The surface covered by this nanobody lay on a DUF309 domain-containing protein from Chloroflexota. It comprised one face of a helix near the target's N terminus, the loop leading into that helix, and a stretch of the C-terminal tail.

Target sequence: MIMFDDCNQPLSDEALNGIVTFNAGEYYAQHDIFEALWANTDAPIRILYKAILQVGVGYYQIQQGNLRGAIKMLRRADKWLAQLPDVCRGVDVRQLRHDAKQVHDALMQNGLDHFDMRLLTRVKLVAE

Starting nanobody: QVQLQESGGGLVQAGGSLRLSCAVSGITSNSYPAYWYRQAPGKQRELVAIIVSSGATDYADSAKGRFTISRDNTKNTVYLQMDNLKPEDTAVYYCNAQISNTQYWGQGTQVTVSS

Predicted structure:
């Protein structure tokens, strides 16, 4: 397990904007926000940005009806999420891993036919 | 010196409304992320609402449709409008402002919702 000293710091204003955008269901817009954060961050905390953005892209692919793209992206996101502690910068990573896996498993079981869009849950922030 | 002061809490009957205020002083910017948290007896503190620097907002599921976070930059005050209150909303409510990547907390204000 990778130790992340930076996980004890608050999210930047731009990362918070990314989460609020994600939670509004604007999954393409949140991708642009977190991709820029990821590209401009050399420290291991960049893994948090990549993990969130890839979950959002997976959810975007569901909105676009792209089953294969959604499954592929959620599998990639799971690998990034596995590298993070359960809470990082106030993000409930444990819940995000669980929620994204639940979406992936639902897609694997039933595809997009009758997919419950309520499974596309929010990134949750917790008090430290 | 950044300081936060909550007010507006109290006792209200179920279905009622309250407006919480968080006066923020000692700041040089009127554009910052702000939060409302709450903590009920024996429970962990939970996020209720956030307003980011741009003015965009988000809410916990328990608050959506009933609570509204807002900010008045001329008064440096963050608000939480709470409508259709339920007994499960009973908690100490805390304001938090993130100034220059440091989080500052108020002392909390008690909200009690009777059945």
């Amino acid at each position: 397990m990778i130790m992340f000293d930076d996980c004890n710091q608050p999210l930047s204003d731009e990362a918070l904007n990314g989460i609020v955008t994600f939670n509004a269901g604007e999954y393409y817009a949140q991708h642009d926000i977190f991709e820029a954060l990821w590209a401009n961050t050399d420290a291991p905390i960049r893994i948090l940005y990549k993990a969130i953005l890839q979950v959002g892209v997976g959810y975007y692919q569901i909105q676009q009806g792209n089953l294969r793209g959604a499954i592929k992206m959620l599998r990639r996101a799971d690998k990034w999420l596995a590298q993070l502690p359960d809470v990082c910068r106030g993000v409930d990573v444990r819940q995000l891993r669980h929620d994204a896996k639940q979406v992936h498993d639902a897609l694997m079981q039933n595809g997009l036919d009758h997919f419950d869009m309520r499974l596309l849950t929010r990134v949750k922030l917790v008090a430290e | 010196q950044v300081q936060l002061q909550e007010s507006g809490g109290g006792l209200v009957q179920a279905g009622g409304s309250l407006r919480l205020s968080c006066a923020v002083s000692g700041i040089t910017s009127n554009s910052y992320p702000a939060y409302w948290y709450r903590q009920a007896p024996g429970k962990q503190r939970e996020l209720v609402a956030i307003i980011v620097s741009s003015g965009a907002t988000d809410y916990a599921d328990s608050a959506k449709g009933r609570f509204t976070i807002s900010r008045d930059n001329t008064k440096n005050t963050v608000y939480l409008q709470m409508d259709n209150l339920k007994p499960e909303d009973t908690a100490v409510y805390y304001c938090n402002a993130q100034i220059s990547n440091t989080q500052y907390w108020g002392q909390g204000t008690q909200v009690t919702v009777s059945s």

All structures and binding effects described here were computed, and nothing was measured. Numbering runs sequentially along each chain, without an antibody scheme. Each variant was made from, and compared with, the best design up to that point, called the parent sequence.

## Serine at position 52

Replacing V with S at position 52, in CDR2, gave a variant that ranked far worse. The valine had rested against L16 of the target helix, and with serine the complex could not be modelled reliably. A small, polar side chain probably covered that leucine poorly.

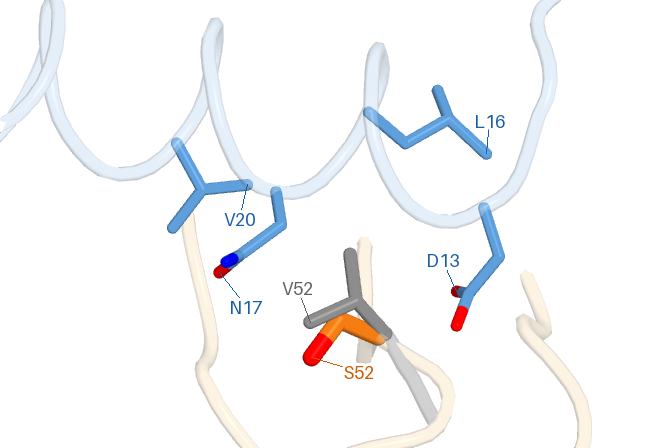
V to S at position 52, overlaid on the parent's pose, with the old side chain gray, the new one orange and target D13, L16, N17 and V20 blue. Only one of the repeated predictions is pictured each time, with dashes for its possible hydrogen bonds; the discussion ignores those that don't recur across predictions.

## Glutamine at position 58

With D to Q at position 58, also in CDR2, predicted affinity decreased sharply. The aspartate had touched target V20, hydrogen-bonded to N23 and formed a salt bridge with R122. The variant had no dependable placement, perhaps because glutamine gave up the charge while offering little nonpolar surface in return.

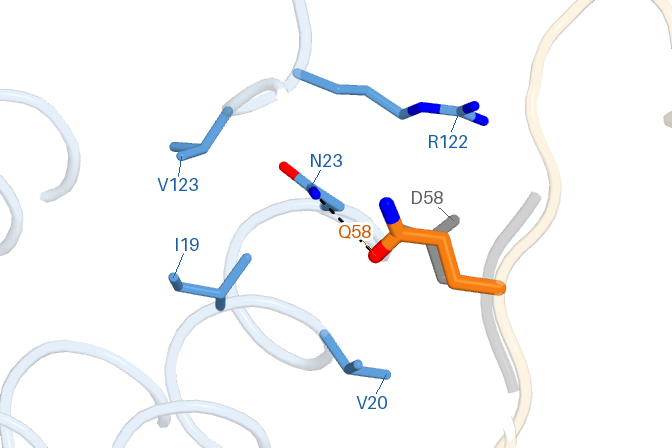
D to Q at position 58, with target I19, V20, N23, R122 and V123.

## Valine at position 101

N to V at position 101, in CDR3, left the ranking essentially unchanged, and the parent sequence was retained. Asparagine had only grazed target P10 and S12, and valine grazed P10. The position seemed too peripheral for this change in polarity to matter.

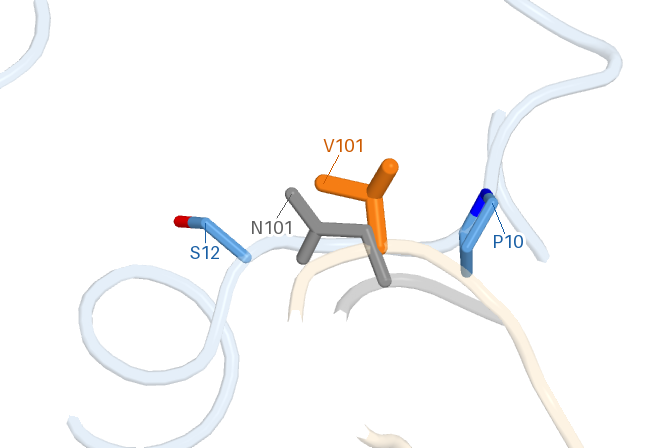
N to V at position 101, beside target P10 and S12.

## Serine at position 33

The variant carrying P to S at position 33, in CDR1, was predicted to bind much worse. Proline had lain against target D13 and L16, whereas serine yielded no trustworthy arrangement of the two proteins. The ring may have supplied both a nonpolar contact and a useful restraint on the loop.

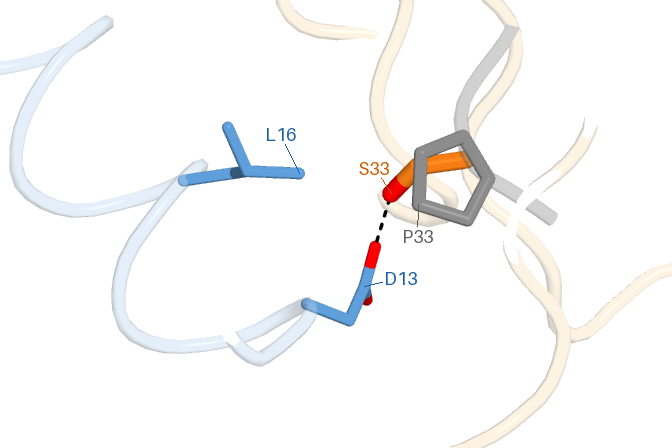
P to S at position 33, near target D13 and L16.

## Phenylalanine at position 98

Q to F at position 98, in CDR3, ranked far worse. Glutamine had contacted target P10 and hydrogen-bonded to the backbone of L11. Phenylalanine has no polar group to offer an exposed backbone, which may be why the variant's binding mode was left uncertain.

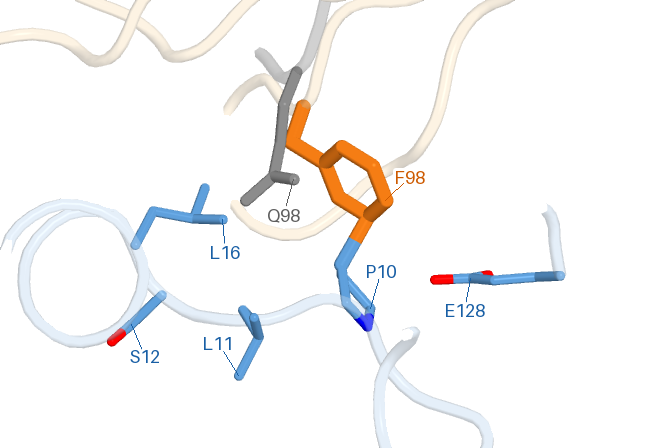
Q to F at position 98, with target P10, L11, S12, L16 and E128.

## Threonine at position 33 and asparagine at 58

Combining P to T at position 33 with D to N at position 58 greatly decreased predicted affinity. No reliable complex emerged. The pair removed both the ring beside target D13 and L16 and the charge that had paired with R122, so neither replacement could be blamed separately.

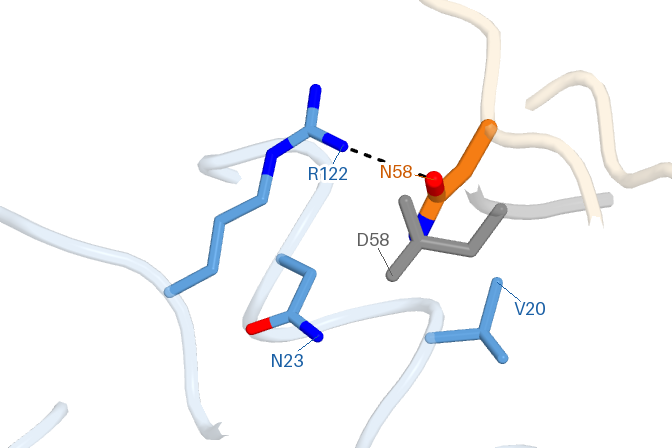
D to N at position 58, with target V20, N23 and R122.

## Asparagine at position 52

After V to N at position 52, the nanobody was predicted to bind far worse. Valine's contact with target L16 gave way to an uncertain pose. Asparagine is close to valine in size, which suggested that polarity was a problem at this site.

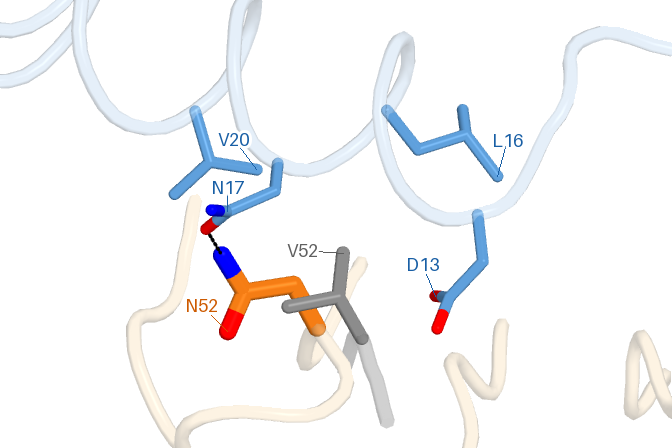
V to N at position 52, facing target D13, L16, N17 and V20.

## Leucine at position 58

D to L at position 58 ranked better, and this variant became the parent sequence. Leucine gave up the bonds to target N23 and R122 and settled against I19 and V20. Covering those hydrophobic helix residues plausibly repaid the lost salt bridge.

Other contacts shifted too. Nanobody L47 reached target V126, A56 reached V20, and D61 formed a salt bridge with K124. Meanwhile, nanobody R45 left target A127, and Y59 lost its backbone hydrogen bond to R122.

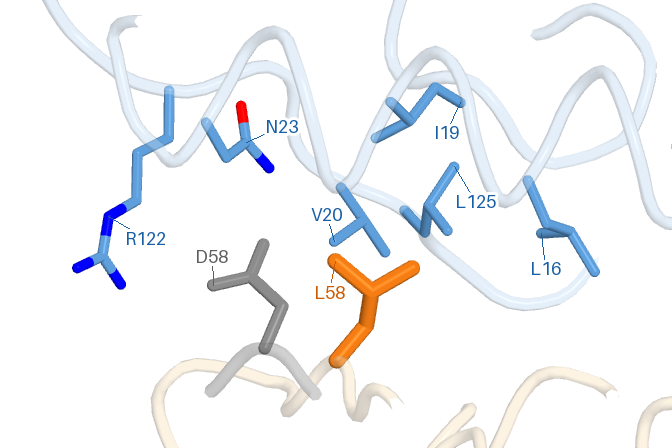
D to L at position 58, among target L16, I19, V20, N23, R122 and L125.

## Serine at position 52, alongside L58

On the new parent sequence, V to S at position 52 again ranked far worse. With the valine beside target L16 gone, the nanobody could not be placed with confidence. Leucine at position 58 evidently did not compensate.

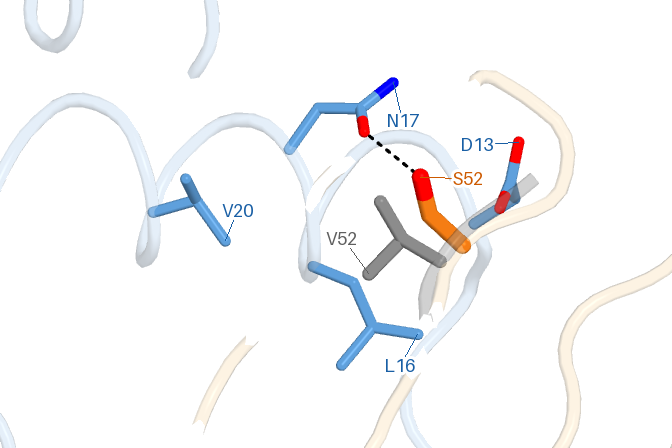
V to S at position 52, with target D13, L16, N17 and V20.

## Arginine at position 56 and tyrosine at 98

Predicted affinity increased with A to R at position 56, in CDR2, together with Q to Y at position 98, and both were carried forward. Arginine kept alanine's contact with target V20 and added a hydrogen bond to T21, as suits a long side chain with a polar tip. Tyrosine lay against target P10 and L11 but lacked glutamine's backbone hydrogen bond.

Neither replacement was tested alone, so the credit could not be divided. The contrast with phenylalanine at position 98 might have reflected tyrosine's hydroxyl, the accompanying arginine or the changed parent.

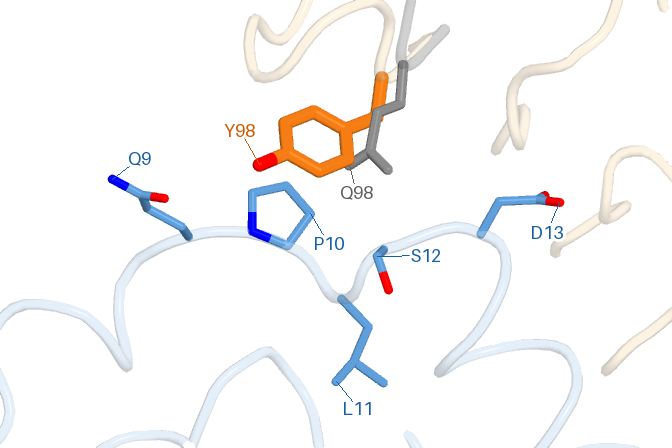
Q to Y at position 98, along target Q9, P10, L11, S12 and D13.

## Serine at position 52, alongside R56 and Y98

V to S at position 52 caused a large decrease in predicted affinity in this background as well. Where valine had met target L16, serine again left the complex poorly defined. The added contacts elsewhere had apparently not made the valine dispensable.

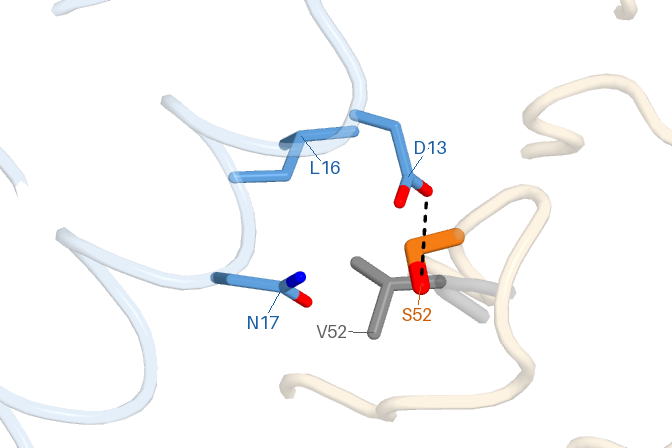
V to S at position 52, near target D13, L16 and N17.

## Methionine at position 103

The variant with Q to M at position 103, in CDR3, was predicted to bind much worse. Methionine touched target P10 just as glutamine had, while nanobody Y98 lost contact with L11. Those small differences did not explain so large a drop, although the position may have needed a polar tip.

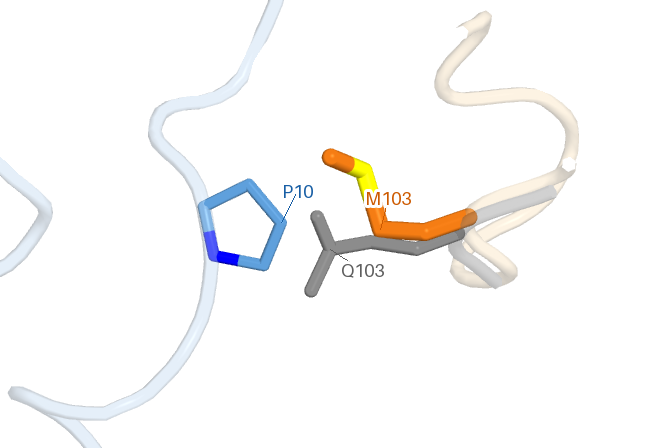
Q to M at position 103, beside target P10.

## Arginine at position 103

Q to R at position 103 ranked better and was adopted into the parent sequence. Arginine preserved the contact with target P10 and added a salt bridge to E128, the likely source of the gain. Nanobody Y98 lost its L11 contact here too, so that loss alone was unlikely to account for the methionine result.

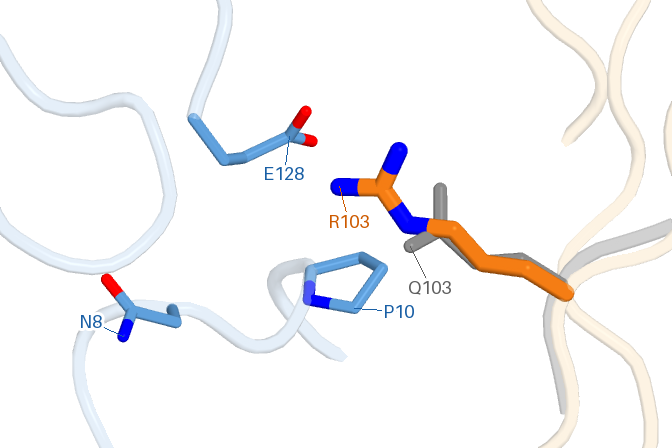
Q to R at position 103, with target N8, P10 and E128.

## Proline at position 58

Predicted affinity decreased steeply with L to P at position 58. In this parent, leucine touched target I19, V20 and L125, and proline retained only the latter two. The salt bridge between nanobody D61 and target K124 also disappeared. Proline's short reach and constrained backbone may both have outweighed its nonpolar character.

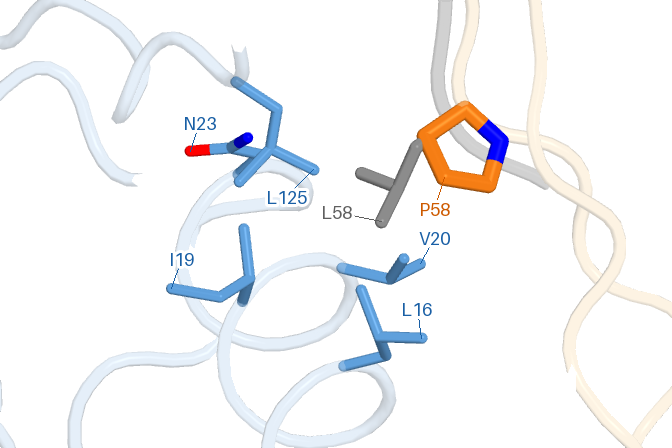
L to P at position 58, among target L16, I19, V20, N23 and L125.

## Leucine at position 98

Y to L at position 98 ranked worse, so tyrosine stayed. Both side chains contacted target P10, leaving the difference unexplained by contacts alone. An aromatic face can stack well against proline, but the earlier phenylalanine result suggested that a polar group might also matter here.

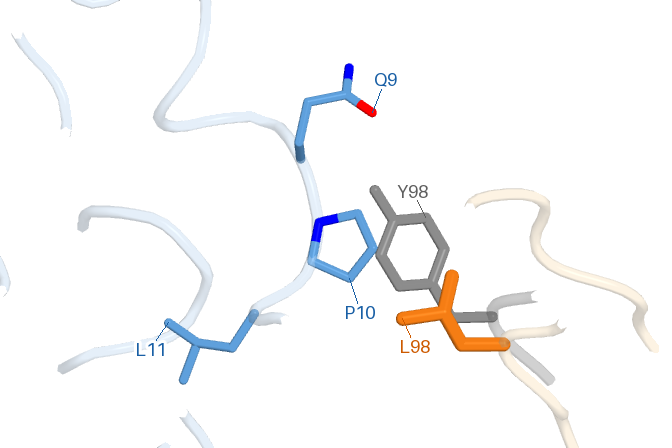
Y to L at position 98, next to target Q9, P10 and L11.

## Histidine at position 52

With V to H at position 52, the design was predicted to bind far worse. The valine had sat against target L16, and the histidine variant had no well-defined pose. Its larger, polar ring probably suited this hydrophobic spot no better than serine or asparagine had.

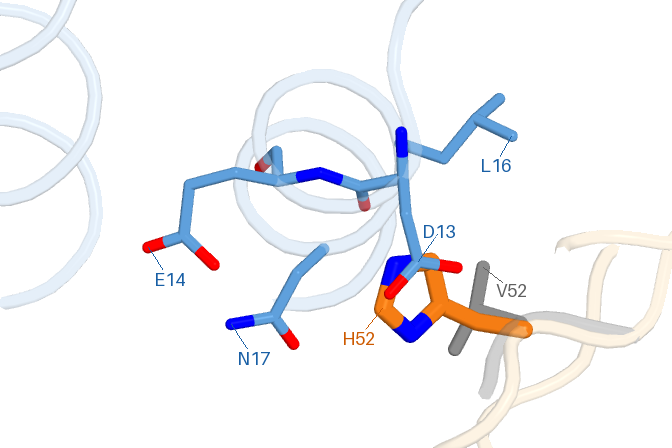
V to H at position 52, superimposed on the parent's pose, with target D13, E14, L16 and N17.

## Tyrosine at position 58

L to Y at position 58 increased predicted affinity, giving a new parent sequence. Tyrosine left target I19 and V20, kept L125, lay against R122 and hydrogen-bonded to the L125 backbone. A broad ring with a polar tip appeared well suited to the tail's mixture of aliphatic side chains and exposed backbone.

The surrounding changes may have contributed. Nanobody R56 gained a salt bridge with target E26, Y59 recovered its backbone hydrogen bond to R122, and D61 switched its salt bridge from K124 to R122.

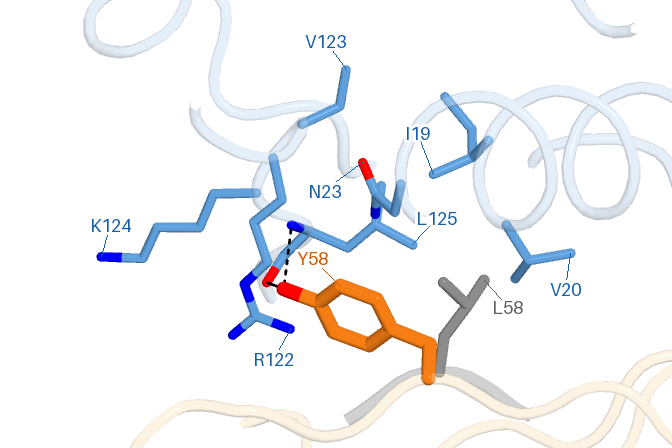
L to Y at position 58, with target I19, V20, N23, R122, V123, K124 and L125.

## Leucine at position 35

The replacement of Y with L at position 35, in CDR1, ranked worse and was not kept. In this parent, tyrosine only brushed target P10, L11, L16 and E128. Leucine made no consistent contact with the target, although nanobody Y98 regained L11. The tyrosine may have filled space or supported neighbouring side chains more than its light contacts implied.

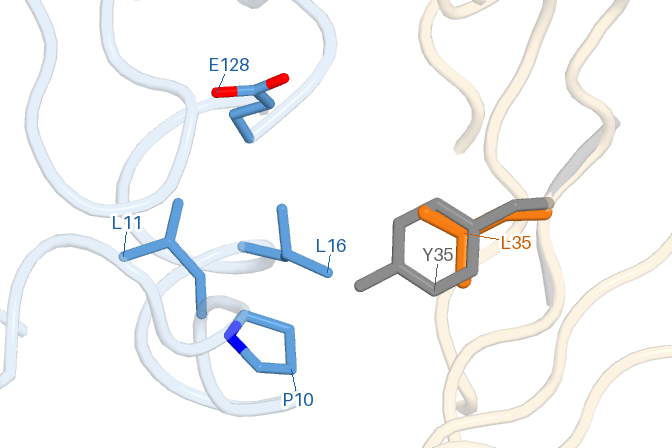
Y to L at position 35, near target P10, L11, L16 and E128.

## The design and its target

The best design overall carried R56, Y58, Y98 and R103. It ranked far better than the starting nanobody, and its interface was modelled with confidence.

Final nanobody: QVQLQESGGGLVQAGGSLRLSCAVSGITSNSYPAYWYRQAPGKQRELVAIIVSSGRTYYADSAKGRFTISRDNTKNTVYLQMDNLKPEDTAVYYCNAYISNTRYWGQGTQVTVSS

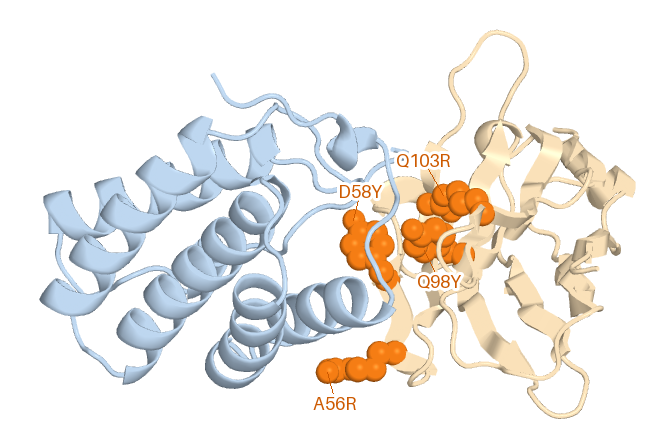
The whole final complex, with the target pale blue, the nanobody pale orange and the side chains that differ from the start as orange spheres.

The predictions favored a nonpolar centre over target L16, formed by nanobody P33, I50 and V52, with S53 hydrogen-bonding to target D13 nearby. Along the tail, they favored a large side chain at position 58: leucine served, and tyrosine, which also bonded to the L125 backbone, ranked better still. Framework residues L47, Y37 and D61 completed that side by contacting target L125 and V126, A127 and E128, and R122, respectively, though none was varied.

Around this centre, the favored side chains combined packing surface with a polar end. Nanobody R103 spanned target P10 and E128, Y98 covered P10, and R56 reached V20, T21 and E26, although the benefit of R56 was never isolated. Position 101 tolerated valine.

The predictions argued against polar replacements at position 52, serine at 33, glutamine or proline at 58, phenylalanine or leucine at 98, methionine at 103, and trimming the tyrosine at 35 to leucine.